# Mutating a minibinder against Clostridium novyi dTTP/UTP pyrophosphatase

Target, dTTP/UTP pyrophosphatase from Clostridium novyi: MKVILASASERRQELLKRIIDDFEIIVSDFDESTVKFNGDFSVYVQELAKGKAESVAKDIKEDAIVIGCDTIVAFNGKVLGKPKDETHAFNMLKALSGNVHSVYSGIAVLDTKNNNISTESVCTNVKFSTITNEKINKYISTKEPMDKAGAYGIQGLGGVFVEEINGDYYNVVGLPLNRLYKIFGDMGVNL

Starting minibinder: QDLSGITDEEKYALFALDPSEMTGEEVQLYALLIIHDDDPEEKERQYRHFKKHRKDYERSYRRYQ

Every structure and every effect on binding below comes from computation, with nothing measured in an experiment.

## 1. H49N and K52Y

With H49N and K52Y, predicted binding drops far below that of the starting design. Both sites are in the binder's third helix, where His49 hydrogen-bonds to target Asp85 and rests against Thr87 and His88, while Lys52 also touches Asp85. The variant cannot be docked reliably, so its contacts are unknown. Losing a fitted ring and a positive charge beside an aspartate could both hurt. The starting design remains the current lead.

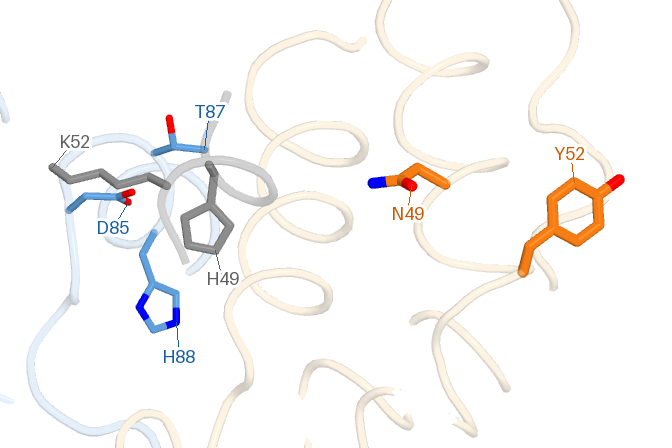
H49N and K52Y overlaid on the earlier pose near target Asp85, Thr87 and His88, with old side chains gray, new ones orange and target residues blue. Dashes in these pictures mark polar contacts in a single prediction; the text follows the consensus of the predictions, so the two can differ.

## 2. R45M and H49I

All told, the R45M/H49I variant is predicted to bind much more weakly. In helix 3, Arg45 lies against target Thr87 and Phe90, whereas methionine reaches only Phe90. Ile49 keeps Thr87 but loses His88 and Asp85, having no side-chain group that can hydrogen-bond. New salt bridges from binder Lys52 to target Asp85 and binder Asp56 to target Lys84 apparently cannot compensate. Neither mutation is kept.

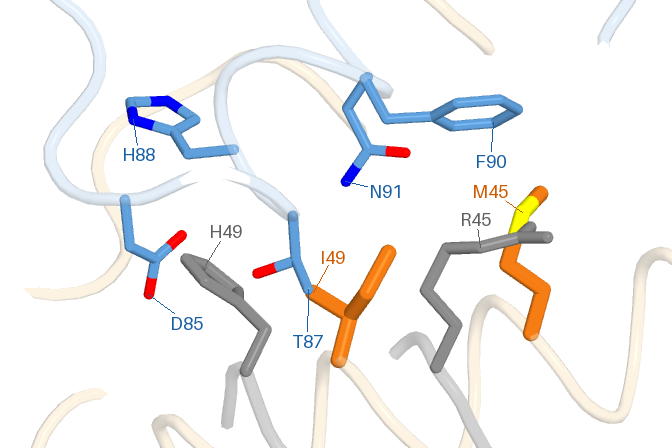
H49I and R45M beside target Asp85, Thr87, His88, Phe90 and Asn91.

## 3. D18E and P19L

The pair D18E and P19L hurts predicted binding badly and is discarded. In the loop after helix 1, Asp18 forms a salt bridge with target Lys84, and Pro19 grazes Lys84 and His88. No trustworthy model of the complex emerges. Glutamate preserves the charge, so its extra length, or the loss of proline's backbone rigidity, may be the trouble.

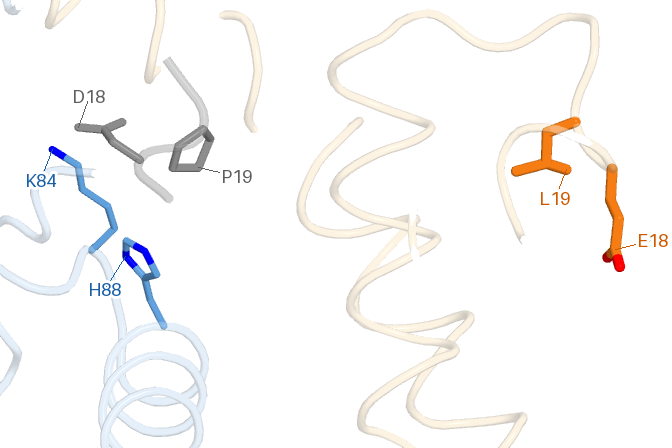
D18E and P19L overlaid on the earlier pose near target Lys84 and His88.

## 4. A16V and H53Y

For A16V with H53Y, the model expects binding to fall steeply. Ala16 in helix 1 touches target Met92 and hydrogen-bonds through its backbone to His88. Valine keeps both and adds Leu80, while Tyr53 in helix 3 preserves histidine's contacts with target Lys84 and Asp85.

The losses lie elsewhere: binder Ala13 leaves target Phe75 and Asn76, and binder Glu26 loses its salt bridge to target Lys78. Added bulk may shift the binder, though either mutation could be responsible. The current lead stands.

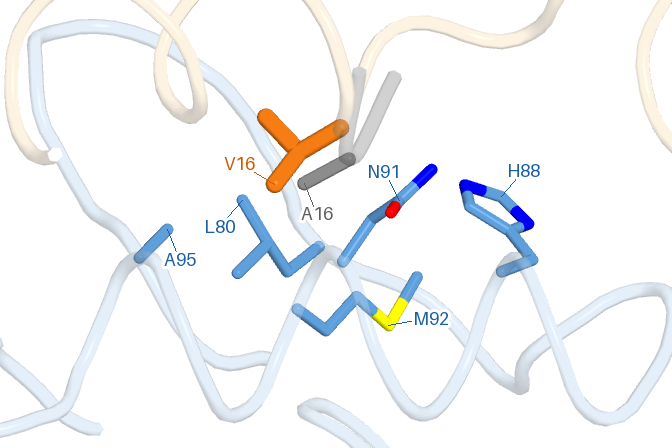
A16V among target Leu80, His88, Asn91, Met92 and Ala95.

## 5. E9S and S20E

The E9S/S20E variant has higher predicted affinity and becomes the current lead. Position 9 in helix 1 only brushes target Asn99, as either glutamate or serine, and loop position 20 has no lasting target contact. Binder Phe15 even loses its backbone hydrogen bond to target Asn91. The contacts don't explain this gain.

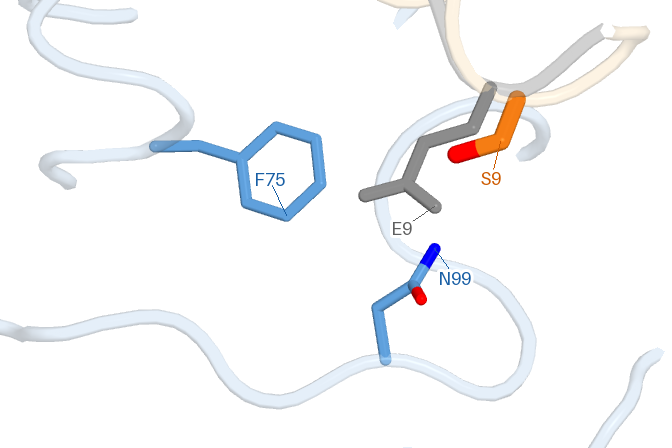
E9S near target Phe75 and Asn99.

## 6. Q28E and Y30A

With Q28E and Y30A, predicted binding stays about where it was. Neither of these helix 2 positions holds a steady target contact before or after, which probably explains why adding a charge and removing a ring matter so little. The pair is not carried forward.

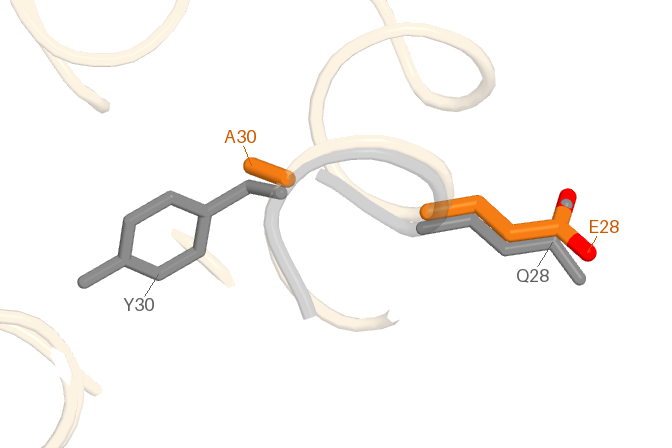
Q28E and Y30A, with no target residue close enough to draw.

## 7. L17Y and E42L

Overall, the L17Y/E42L variant is expected to bind about as well as the current lead, which stays. In the loop, Tyr17 does what leucine did, leaning on target Lys78 and hydrogen-bonding through its backbone to His88. In helix 3, Leu42 settles against target Phe90, which glutamate hardly reached. Binder Pro19 also gains contact with target Lys84, and binder Arg45 a hydrogen bond to target Asn137, yet the additions bring no clear benefit.

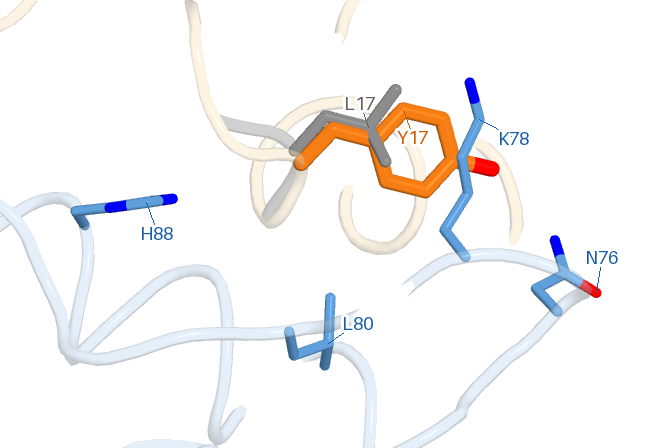
L17Y beside target Asn76, Lys78, Leu80 and His88.

## 8. E26A and R45Y

Combining E26A and R45Y does heavy damage to predicted binding, and both are dropped. Alanine removes the salt bridge between helix 2 and target Lys78, leaving position 26 without a partner. Tyr45 still covers target Thr87 and Phe90 as arginine did. The missing charge pair is the more visible suspect, although the tyrosine may contribute.

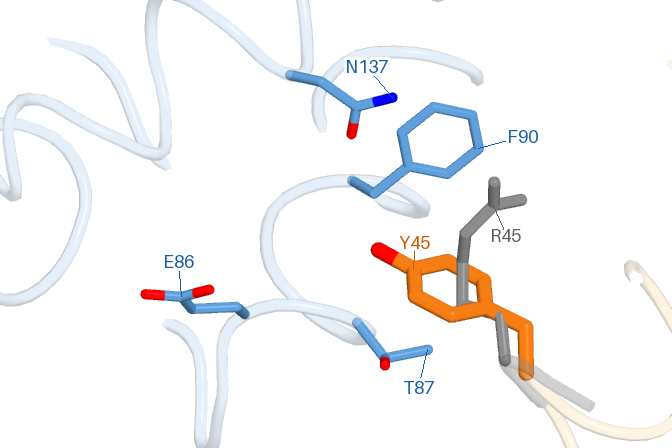
R45Y near target Glu86, Thr87, Phe90 and Asn137.

## 9. D18L and R45N

For D18L with R45N, binding is expected to fall sharply, and the current lead is unchanged. The variant has no dependable docked arrangement to inspect. Chemically, leucine cannot replace Asp18's salt bridge to target Lys84, and asparagine offers much less reach toward target Thr87 and Phe90 than Arg45.

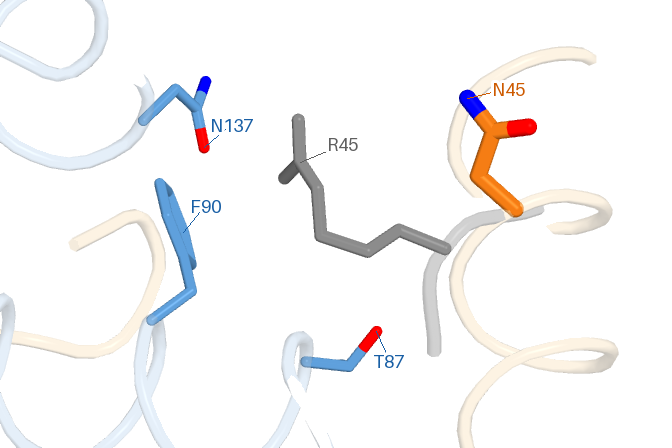
R45N overlaid on the earlier pose near target Thr87, Phe90 and Asn137.

## 10. F15M and Q46A

The F15M/Q46A variant has lower predicted affinity and is set aside. Met15 in helix 1 still touches target Asn91, but Ala46 in helix 3 cannot make the hydrogen bond that glutamine made to that residue. Binder Tyr12 and Arg45 also come off target Phe90. Gln46's amide and Phe15's ring may both help seat the helices around Asn91.

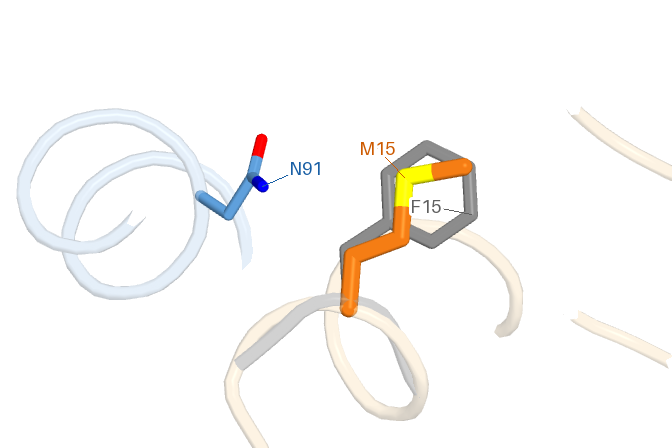
F15M next to target Asn91.

## 11. D8E and D37E

With D8E and D37E, predicted binding goes up, and this variant takes over as the current lead. Both mutations lengthen an acidic side chain by one carbon. In helix 1, Glu8 just reaches target Lys94, where aspartate had no steady contact, while loop position 37 stays out of contact. Binder Pro19 now rests on target Lys84. Attraction to Lys94 might help, but no salt bridge appears and neither mutation is tested alone.

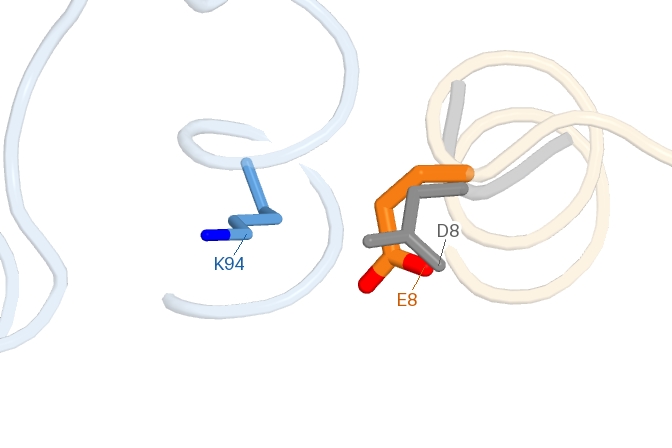
D8E near target Lys94.

## 12. F15L and P19D

Taken together, F15L and P19D give weaker predicted binding and are not kept. Leu15 retains phenylalanine's packing and backbone hydrogen bond with target Asn91. Asp19 only skims target Lys84, where proline sat against it, and forms no salt bridge despite the opposite charges.

Binder Leu17 loses its backbone bond to target His88, while binder Glu21 gains one to target Lys78. That suggests a loop rearranging without its proline, though losing the Phe15 ring may also count.

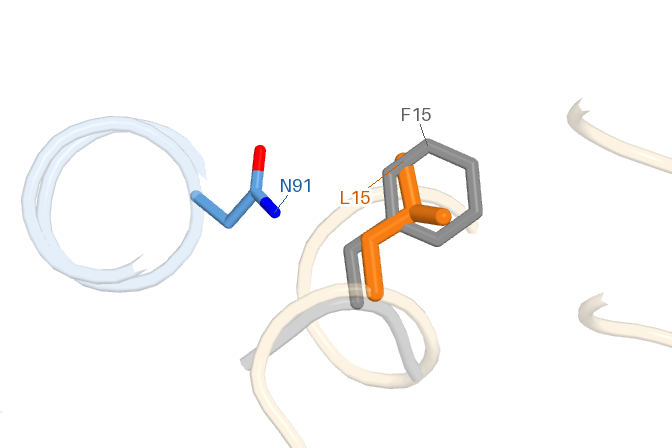
F15L next to target Asn91.

## 13. A13M and A16L

Introducing A13M and A16L hurts predicted binding severely, so the current lead holds. Both enlarge alanines in helix 1. Met13 extends beyond target Phe75 and Asn76 to Lys78, Leu80 and Ala95. Leu16 touches target His88, Asn91 and Met92, but loses Leu80 and the backbone bond to His88.

Binder Leu17 also loses its hold on target His88 and Lys78, and binder Pro19 leaves target Lys84. The larger side chains seem to wedge the neighboring loop away.

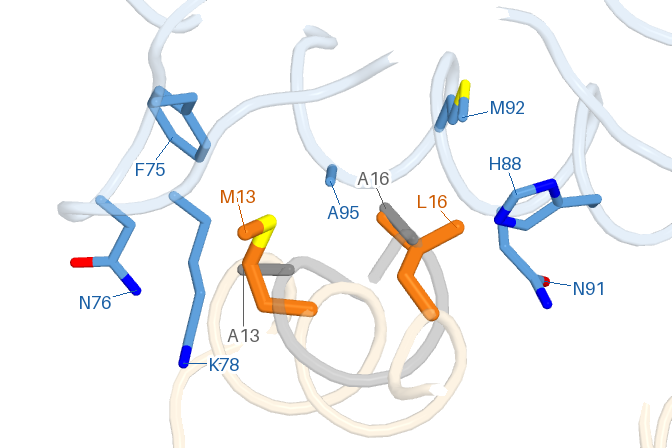
A16L and A13M among target Phe75, Asn76, Lys78, His88, Asn91, Met92 and Ala95.

## 14. Y30A and H36N

For Y30A with H36N, the model expects binding to rise, making this the current lead. Both sites are in helix 2. By this stage Tyr30 hydrogen-bonds to target Asn91, and alanine gives that up, while position 36 has no steady contact either way. Binder Ala13 also leaves target Phe75, and binder Arg45 leaves target Thr87 and Phe90.

These losses cannot account for a gain. Y30A made no clear difference alongside Q28E, but the background has changed since, so H36N cannot be given sole credit.

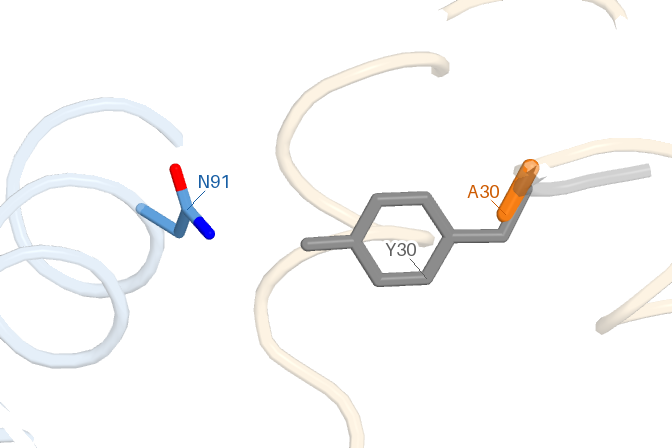
Y30A near target Asn91.

## 15. M22R and H49I

The M22R/H49I variant has far lower predicted affinity and is discarded. Loop position 22 makes no steady target contact with either side chain. Ile49 again keeps only target Thr87, surrendering His88 and the hydrogen bond to Asp85, and again a salt bridge from binder Lys52 to Asp85 brings no rescue. Binder Tyr12, Phe15 and Pro19 lose contacts too. The repeat with a different companion mutation points toward His49 as the important loss.

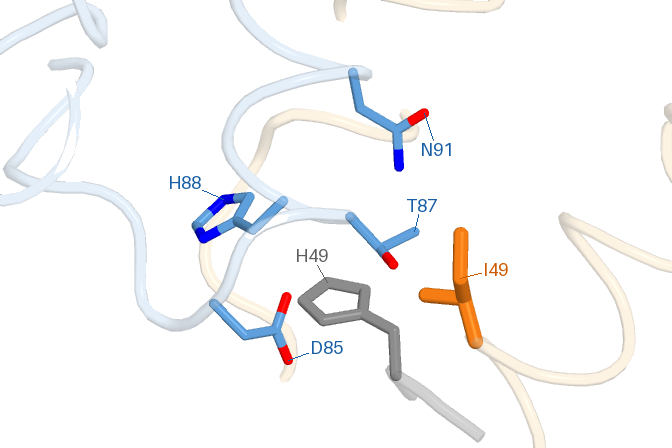
H49I beside target Asp85, Thr87, His88 and Asn91.

## 16. A16L and E26R

With A16L and E26R, predicted binding goes down steeply, and neither is kept. The complex is too uncertain for its contacts to be read. Leucine plausibly crowds the spot where Ala16 meets target His88 and Met92, while arginine replaces Glu26's attraction to target Lys78 with a like charge.

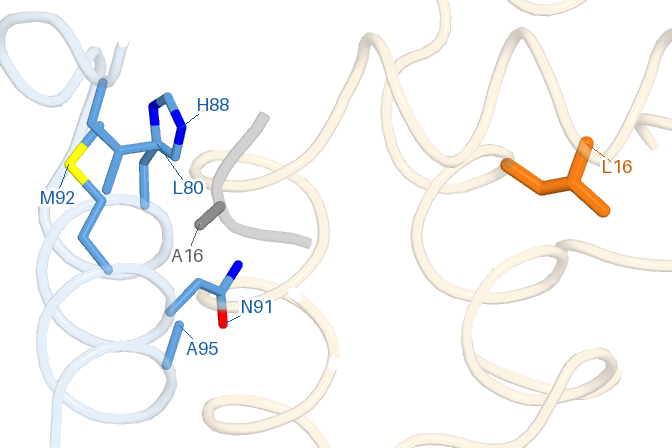
A16L overlaid on the earlier pose near target Leu80, His88, Asn91, Met92 and Ala95.

## What the predictions favor

The best design is variant 14, carrying D8E, E9S, S20E, Y30A, H36N and D37E. It has a confidently modelled interface and is predicted to bind far better than the start.

Final sequence: QDLSGITESEKYALFALDPEEMTGEEVQLAALLIINEDDPEEKERQYRHFKKHRKDYERSYRRYQ

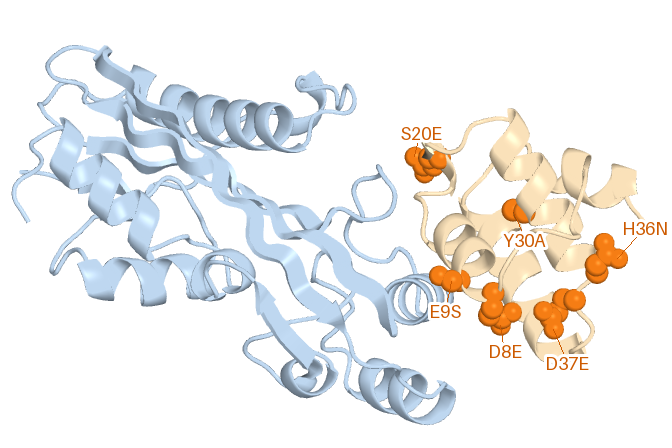
The final complex, with the target pale blue, the binder pale orange and side chains that differ from the start as orange spheres.

The predicted gains come from the edge of the interface or beyond it, for reasons the contacts largely leave open. All mutations came in pairs, so preferences at single positions are inferences.

Along the target's helix, the predictions favor binder Tyr12 lying across Phe90, Asn91, Lys94 and Ala95, with an aromatic Phe15 and a hydrogen-bonding Gln46 at Asn91. Binder position 16 should stay small, letting it and residue 17 make backbone bonds to target His88. Leucine or tyrosine appears to serve at 17.

On the target's loop, they favor acidic partners for the lysines: binder Asp18 for Lys84 and Glu26 for Lys78, with Pro19 also resting on Lys84. Binder His49 and His53 supply polar rings that hydrogen-bond to target Asp85. Arg45 is worth keeping too, since every variant replacing it fares much worse, even though its target contacts fade in the final design.

The models argue against adding bulk at binder position 16, replacing His49 or Pro19, and disturbing either salt bridge. Extra hydrophobic contact is a poor trade when it costs these polar interactions.